Editing a minibinder against a probable molybdenum cofactor guanylyltransferase

The target, a probable molybdenum cofactor guanylyltransferase from bacteria: MVNARQLNWKIRFDVMSTGGLYEAYRKRHIPGITGVILAGGESRRMGRTKALLPYQGGRLIEAIYRQLSELFDEVIVVTNRPELYAFLPCRKVPDLYPGRGVLAGIQGGLHHSRFPRIFVTACDMPHLNSGLIRRLAALMGENAALVPASDGGLEPLHAFYDKAALPAINAALASGVLRIVELFDRLPVRIVSAAEVATLDPTFASFRNINTPDDYCRLRDRDDTCDTDTDHNDTMMANATS

The starting design, a helical minibinder of 78 residues: MSKSEEAEAMFTEEEKKHIKEIKKKKDKLFEEFLKSGQTEEKFEELQKKFEKLNEELLDKLPDNDKLFDAMVEWLKSL

Predicted complex (target, then binder):
Amino acid sequence: MVNARQLNWKIRFDVMSTGGLYEAYRKRHIPGITGVILAGGESRRMGRTKALLPYQGGRLIEAIYRQLSELFDEVIVVTNRPELYAFLPCRKVPDLYPGRGVLAGIQGGLHHSRFPRIFVTACDMPHLNSGLIRRLAALMGENAALVPASDGGLEPLHAFYDKAALPAINAALASGVLRIVELFDRLPVRIVSAAEVATLDPTFASFRNINTPDDYCRLRDRDDTCDTDTDHNDTMMANATS
Amino acid sequence: MSKSEEAEAMFTEEEKKHIKEIKKKKDKLFEEFLKSGQTEEKFEELQKKFEKLNEELLDKLPDNDKLFDAMVEWLKSL
């Protein structure tokens, strides 16, 4: 029953059916959660902010932003230098407690989030794993936080937090507590073991960060040369123009 | 086992039934489109119905990249 015109429609139908399903899946965001990038930091010893280092044709924070924007309806950046990140099409929200570390950043993300929950990540872990993040989100349940463990221990900067944690976080900040992990005894927290994490991320690649120029070269991959001289300067200047 | 058989084995019977039901609805909509005069405007209407069916399909499946890839592989065999 298929003539030449109907064959053309059939081809378009098949493309629409498969391609549309991939598009729907990629657009399918995890509901009720804001992706939060912590871009506040005191250390700039590498000569510039790590988040702005060249990476995969853009900047490191852009790669992280793209990965989170595929998972969450809202992504925000916690920073007191919003002008540095104007190129990202998202809200920049303040860290109201500068110098108070990770806990203050998490508070800022929770306070400003459109949704009841956040997924927090640092700006120096560019190899996020969407399957792992989706699995962890599904395990959250009624907890105020869900924190995975890697081969390096608990990972509070690759973790979920609920606004229900805000009263405890605010009280801790007022009393001078510096680390979110010190609150885990006072909150309903789910720890996801390293063994369970490894079923989806066996090398713990999601938790590798950039601390040195060598780390940056290894994590950048796909470049046959590790930009060692003049190309490195050109790459840094390209960041400045965008 | 073939790739399609391996993919099918990853789903519960309820999930398989759901996937097959959506596939049948899509096929029926295309048959109706072919009988209805085959205009670009009607094809755009078909696309909107497909978007809704895709959401229904994904709503009842685990949100998991491996299962999504398996579902696509199995659908190709149906």
């Amino acid at each position: 029953m298929v003539n030449a015109r109907q064959l053309n429609w059939k081809i378009r139908f098949d493309v629409m059916s498969t391609g549309g399903l991939y598009e729907a899946y990629r657009k399918r965001h995890i509901p009720g959660i804001t992706g939060v990038i912590l871009a506040g930091g005191e250390s700039r010893r590498m000569g510039r902010t790590k988040a702005l280092l060249p990476y995969q044709g853009g900047r490191l924070i852009e790669a992280i932003y793209r990965q989170l924007s595929e998972l969450f309806d809202e992504v925000i950046v916690v920073t007191n230098r919003p002008e540095l990140y104007a190129f990202l099409p998202c809200r920049k929200v303040p860290d109201l407690y500068p110098g108070r570390g990770v806990l203050a950043g998490i508070q800022g993300g929770l306070h400003h989030s459109r949704f009841p929950r956040i997924f927090v990540t640092a700006c120096d872990m560019p190899h996020l794993n969407s399957g792992l993040i989706r699995r962890l989100a599904a395990l959250m349940g009624e907890n105020a936080a869900l924190v995975p463990a890697s081969d390096g221990g608990l990972e509070p900067l690759h973790a979920f937090y609920d606004k229900a944690a805000l009263p405890a976080i605010n009280a801790a900040l007022a009393s001078g507590v510096l680390r979110i992990v010190e609150l885990f005894d006072r909150l309903p927290v789910r720890i996801v073991s390293a063994a369970e994490v490894a079923t989806l991320d066996p090398t713990f690649a999601s938790f590798r960060n950039i601390n040195t120029p060598d780390d940056y070269c290894r994590l950048r991959d796909r470049d046959d040369t590790c930009d060692t001289d003049t190309d490195h300067n050109d790459t840094m200047m390209a960041n400045a123009t965008s | 086992m073939s790739k399609s058989e391996e993919a099918e084995a990853m789903f519960t019977e309820e999930e398989k039934k759901h996937i097959k039901e959506i596939k049948k609805k899509k096929d029926k909509l295309f048959e109706e489109f072919l009988k209805s005069g085959q205009t670009e405007e009607k094809f755009e209407e078909l696309q909107k119905k497909f978007e809704k069916l895709n959401e229904e399909l994904l709503d009842k499946l685990p949100d998991n990249d491996k299962l999504f890839d398996a579902m696509v592989e199995w659908l190709k065999s149906l």

The starting site lies mostly along a helical stretch of the target. At one end, binder F30, F33 and F43 gather around target W9. In the middle, the binder's third helix runs past target M16 and L21, and at the far end its fourth helix meets target Y22 and Y25. Acidic binder residues form salt bridges with target R12, R28 and R134.

All structures and binding effects here are model predictions, so experiments might tell a different story. Each round edits the template, meaning the best design so far, and is compared with it.

Round 1. Problem: What does D65Y do in the binder's fourth helix? Solution: Predicted affinity stays about level, and the template is kept. Tyrosine loses the aspartate's side-chain hydrogen bond to target Y25, but still rests against that ring and bonds to it through the backbone. The lost bond appears dispensable in this template.

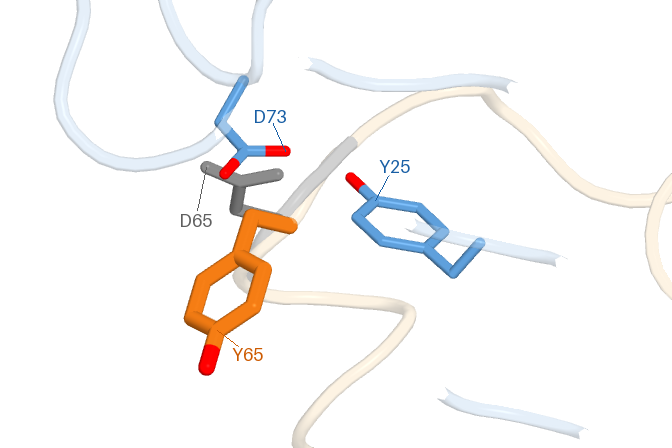
D65Y beside target Y25 and D73, with the old side chain in gray, the new one in orange and target residues in blue. These views use one predicted model apiece and draw its polar contacts as dashes; the text counts only contacts that most of the models share.

Round 2. Problem: How does the binder fare with N54D+D63L? Solution: The pair is predicted to improve binding and enters the template. Position 54, in the third helix, touches target L21 before and after. Loop position 63 trades a salt bridge with target R134 for a backbone hydrogen bond to target Y25. Leucine may suit this aromatic neighborhood better than a charge, although neither edit can be credited alone.

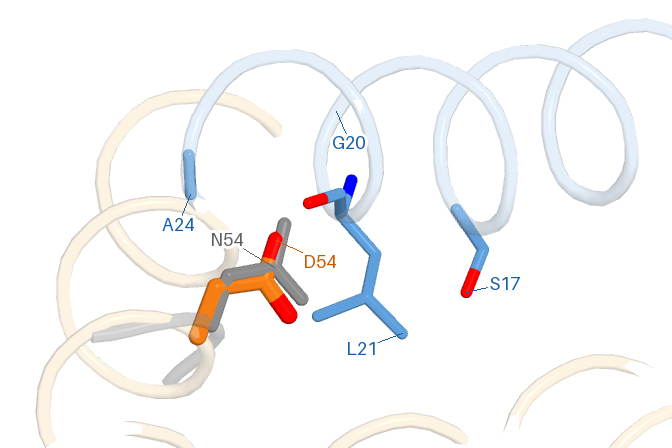
N54D with target S17, G20, L21 and A24.

Round 3. Problem: What follows from F50A+E55D in the third helix? Solution: Predicted affinity increases, and both edits are carried forward. The phenylalanine spans target F13, M16 and S17, whereas alanine reaches only M16. The shorter acid at 55 keeps the salt bridge to target R28. Meanwhile, binder L46 switches from target M16 to F13, and binder L34 picks up target Q6. Less bulk may let the helices settle more comfortably, but the two edits are not tested separately.

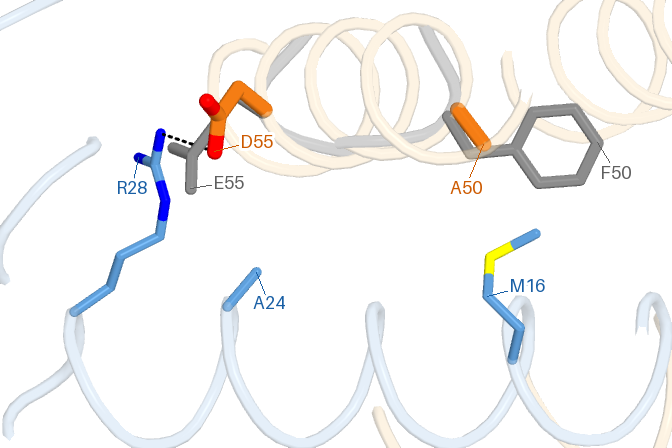
F50A+E55D with target M16, A24 and R28.

Round 4. Problem: What is the effect of L67I in the fourth helix? Solution: By the model, the variant is about as likely to bind as the template, which stands. Neither isomer makes a lasting contact with the target here. Binder L63 comes to rest on target Y25, with no evident benefit.

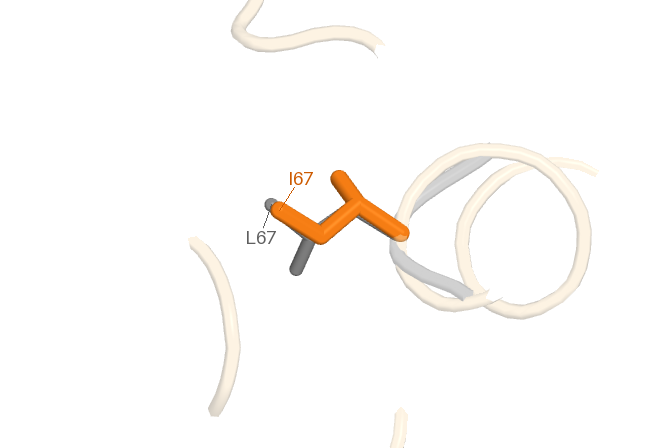
L67I, with no target residue near enough to be drawn.

Round 5. Problem: How does the loop edit L63F compare? Solution: Predicted affinity is much the same, so leucine stays. It only grazes target Y25, while phenylalanine lies against both Y25 and target R28. The position evidently has room for a ring, but wider contact brings no clear gain.

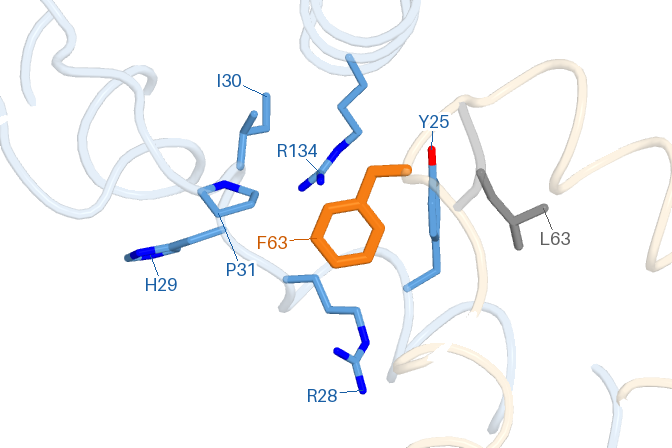
L63F among target Y25, R28, H29, I30, P31 and R134.

Round 6. Problem: What comes of E15Q+F30Y in the second helix? Solution: The pair leaves predicted binding essentially unchanged and is not adopted. Position 15 has no stable hold on the target in either form. Tyrosine at 30 keeps the phenylalanine's contacts with target W9, K10 and F13 and adds a hydrogen bond to the K10 backbone. The binder also shifts, separating its L34 from target Q6 and its L57 from target L21, which may offset the new bond.

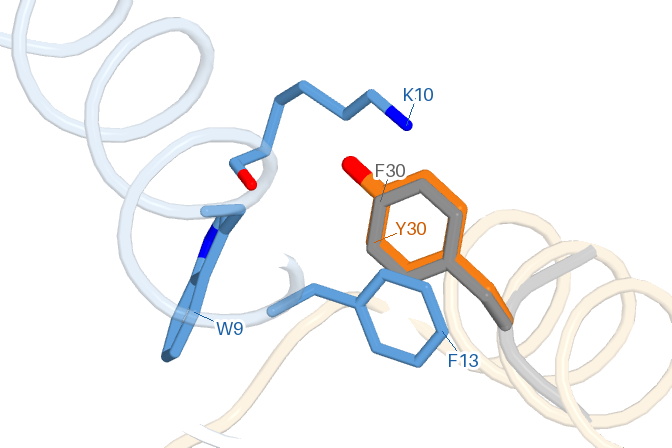
F30Y against target W9, K10 and F13.

Round 7. Problem: Where does L63V+L75I leave the design? Solution: Predicted affinity hardly moves, and the template remains. In a shifted pose, valine at loop position 63 sits against target Y25, which leucine only brushes. Position 75, in the fourth helix, skims target L21 with either side chain. Both swaps preserve hydrophobic character, which may be why they are tolerated.

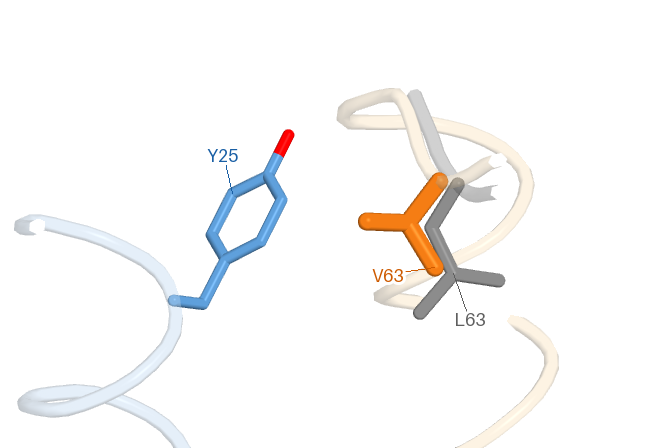
L63V next to target Y25.

Round 8. Problem: What happens with L34Q+F43D, in the second and third helices? Solution: Predicted affinity is far lower, and the pair is discarded. In the template, L34 touches target Q6, and F43 nestles among target W9, R12 and F13. The model cannot place the variant with confidence, so its contacts are unknown. Putting a small, charged group where a ring meets two aromatic residues is a plausible cause, though L34Q may contribute.

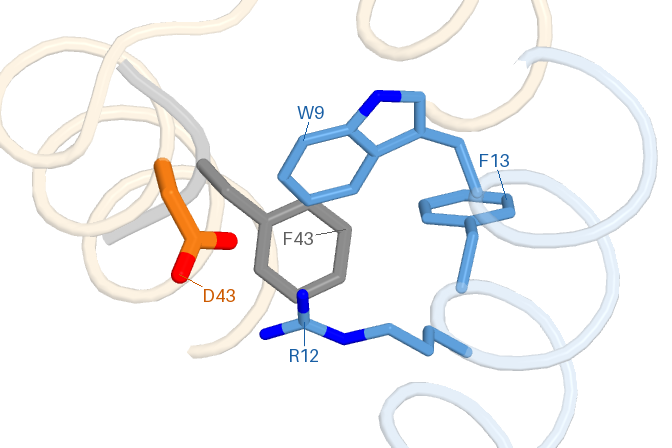
F43D laid onto the template's pose, with target W9, R12 and F13.

Round 9. Problem: How does the fourth helix take F68Y? Solution: Predicted binding holds about steady, and the edit is left behind. Both rings contact target L21, Y22 and Y25, and the added hydroxyl bonds to the Y22 backbone. However, binder L57 lets go of target L21 and binder V72 of target Y22, so gains and losses may cancel.

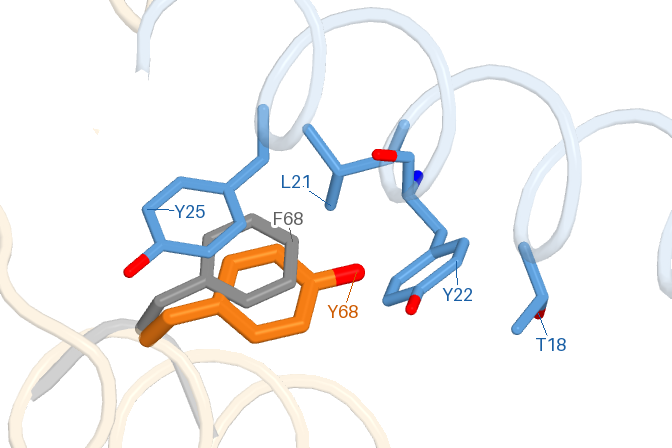
F68Y with target T18, L21, Y22 and Y25.

Round 10. Problem: What does K66F do in the same helix? Solution: The design is more likely to bind, by the model, and becomes the template. Lysine has no consistent partner, whereas phenylalanine lies on P89 and C90 in a target loop. The pose shifts: binder D55 forms a salt bridge with target K27, binder P62 meets target E70, and binder L63 settles on target Y25. Binder L57 and V72 lose target L21 and Y22, respectively. Covering an additional nonpolar patch probably outweighs those losses.

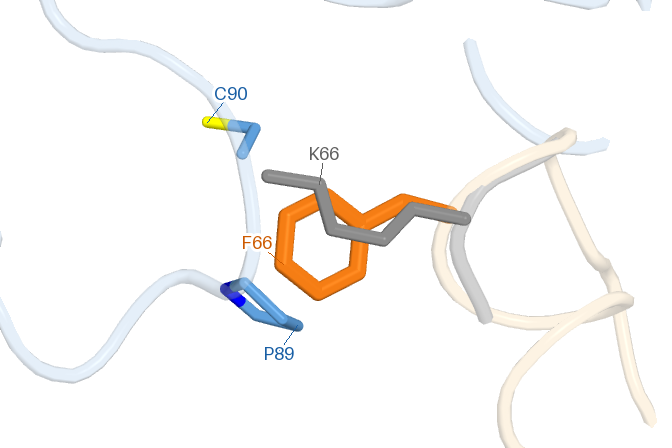
K66F beside target P89 and C90.

Round 11. Problem: What results from L63K+D65S, where the loop joins the fourth helix? Solution: The pair is predicted to impair binding and is dropped. L63 touches target Y25 and bonds through its backbone to target H29, while lysine turns to target E70 instead. Serine at 65 retains hydrogen bonds to target Y25 and D73, but lacks the salt bridge that D65 now makes with target R114. Binder F66 also loses target C90. Either edit could be responsible, and removing the acid from beside the like-charged target D73 does not make up the difference.

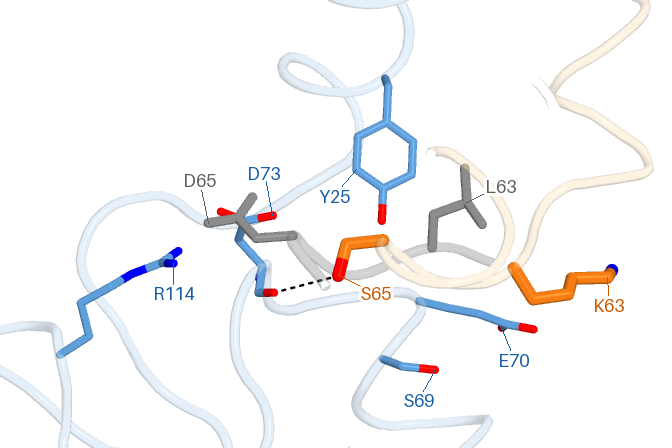
L63K+D65S with target Y25, S69, E70, D73 and R114.

Round 12. Problem: What is the effect of L63N in the loop? Solution: Predicted affinity decreases, so leucine is retained. Asparagine hydrogen-bonds to target Y25 and the backbone of target H29, and touches target P31. Yet the leucine's nonpolar contact with Y25 is gone, binder P62 leaves target E70, and binder N64 loses its bonds to target Y25 and Y65. A hydrophobic side chain seems to seat this loop better than the new polar bonds do.

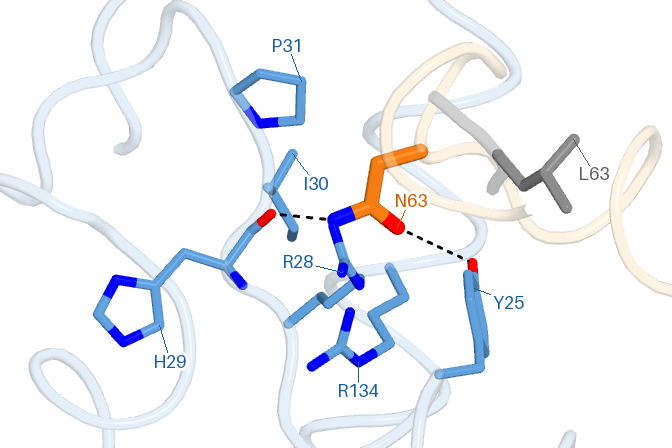
L63N among target Y25, R28, H29, I30, P31 and R134.

Round 13. Problem: How does E40Y+D65V fare, in the third and fourth helices? Solution: By the model, this variant is less likely to bind, and the template stands. Tyrosine at 40 replaces a salt bridge to target R12 with a hydrogen bond, and leans on target W9 and R12. Valine at 65 still touches target D73 and keeps its backbone bond to target Y25, but gives up the side-chain bond to Y25, the backbone bond to D73 and the salt bridge to target R114. Lost charge pairing may explain the decline, though each edit's share is unknown.

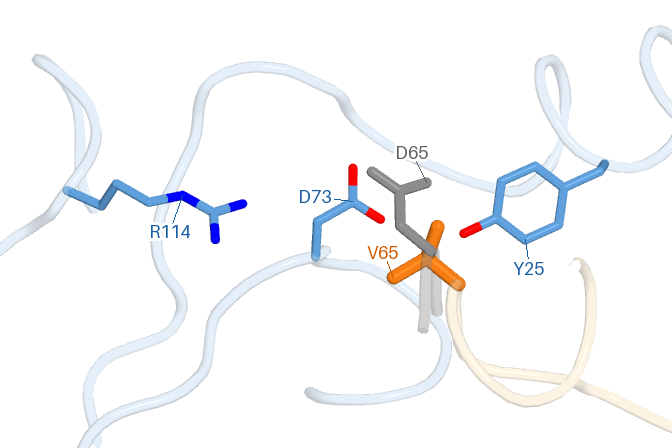
D65V with target Y25, D73 and R114.

Round 14. Problem: What comes of D59W in the third helix? Solution: Predicted affinity is lower, and aspartate stays. Its salt bridge with target R28 gives way to a glancing touch from tryptophan. Binder D55 also loses its salt bridge and backbone bond to that arginine, and binder Q38 its backbone bond to target R5. Target R28 appears better served by two acids than by a bulky ring.

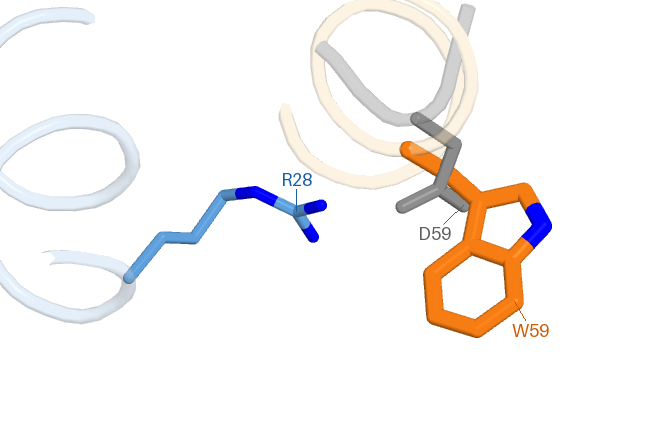
D59W near target R28.

Round 15. Problem: What happens with F68T in the fourth helix? Solution: The edit is predicted to impair binding and is set aside. Threonine still meets target Y22 and Y25 but, unlike phenylalanine, misses target L21, which binder L58 also loses. A new hydrogen bond from binder D69 to target Y22 does not compensate. The short side chain probably fills too little of the space among these three target residues.

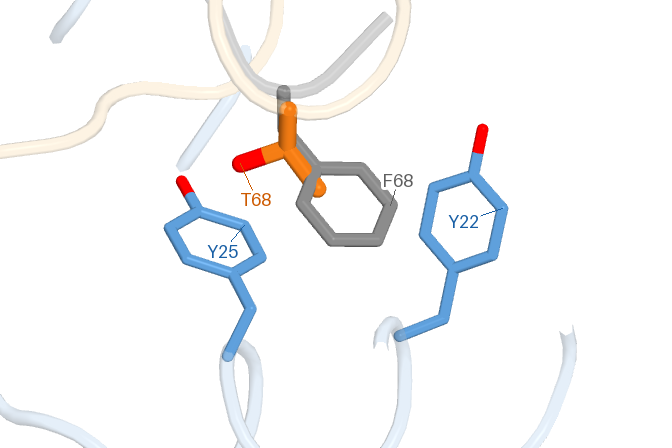
F68T beside target Y22 and Y25.

Round 16. Problem: How does F68H compare with the template? Solution: Predicted affinity increases greatly, and the edit is kept. Histidine contacts target L21, Y22 and Y25, just as phenylalanine does. Binder L57 and L63 gain contact with target L21, while binder D55 loses target K27 and binder N64 its backbone bond to target Y25. A smaller, more polar ring may fill the site while letting nearby leucines close in, but the contacts alone do not explain so large a change.

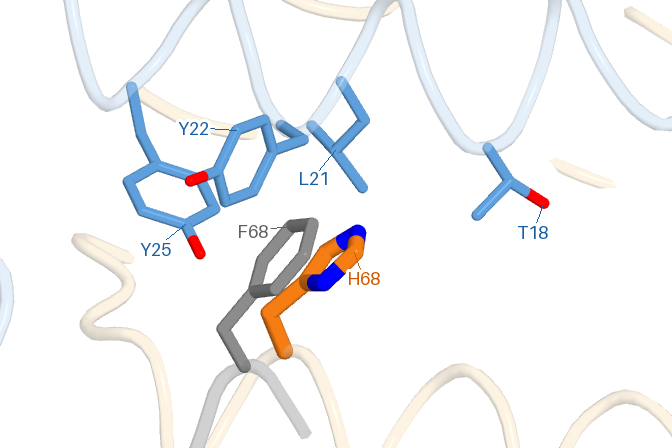
F68H with target T18, L21, Y22 and Y25.

The best design overall comes from round 16 and carries F50A+N54D+E55D+D63L+K66F+F68H. Its predicted affinity is far higher than that of the starting design, and its interface is modelled with confidence.

The final sequence: MSKSEEAEAMFTEEEKKHIKEIKKKKDKLFEEFLKSGQTEEKFEELQKKAEKLDDELLDKLPLNDFLHDAMVEWLKSL

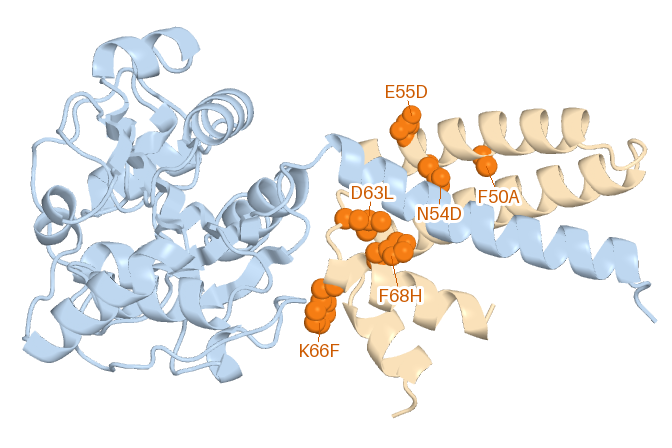
The whole final complex, with the target in pale blue, the binder in pale orange and side chains that differ from the start as orange spheres.

What does this target want from a binder? Around target W9 and F13, the predictions favor an aromatic cluster, supplied by binder F30, F33 and F43, with tyrosine tolerated at 30. Opposite target M16, alanine suffices at binder position 50, at least alongside D55. Around target L21, Y22 and Y25, they favor a ring at binder position 68, histidine above the others tried, supported by binder L57, L58 and a hydrophobic residue at 63. Phenylalanine at binder position 66 extends the interface to target P89 and C90.

The favored designs also set acids against the target's arginines: binder E40 against R12, binder D55 and D59 against R28, and binder D65 against R114. The evidence is most direct for D59, since the losses at 40 and 65 come from paired edits and the starting design tolerates D65Y. The predictions argue against tryptophan at 59, a polar residue at 63, a short side chain such as threonine at 68 and, most strongly, making 34 and 43 polar together. They do not reward an extra hydrogen bond that comes at the cost of packing elsewhere.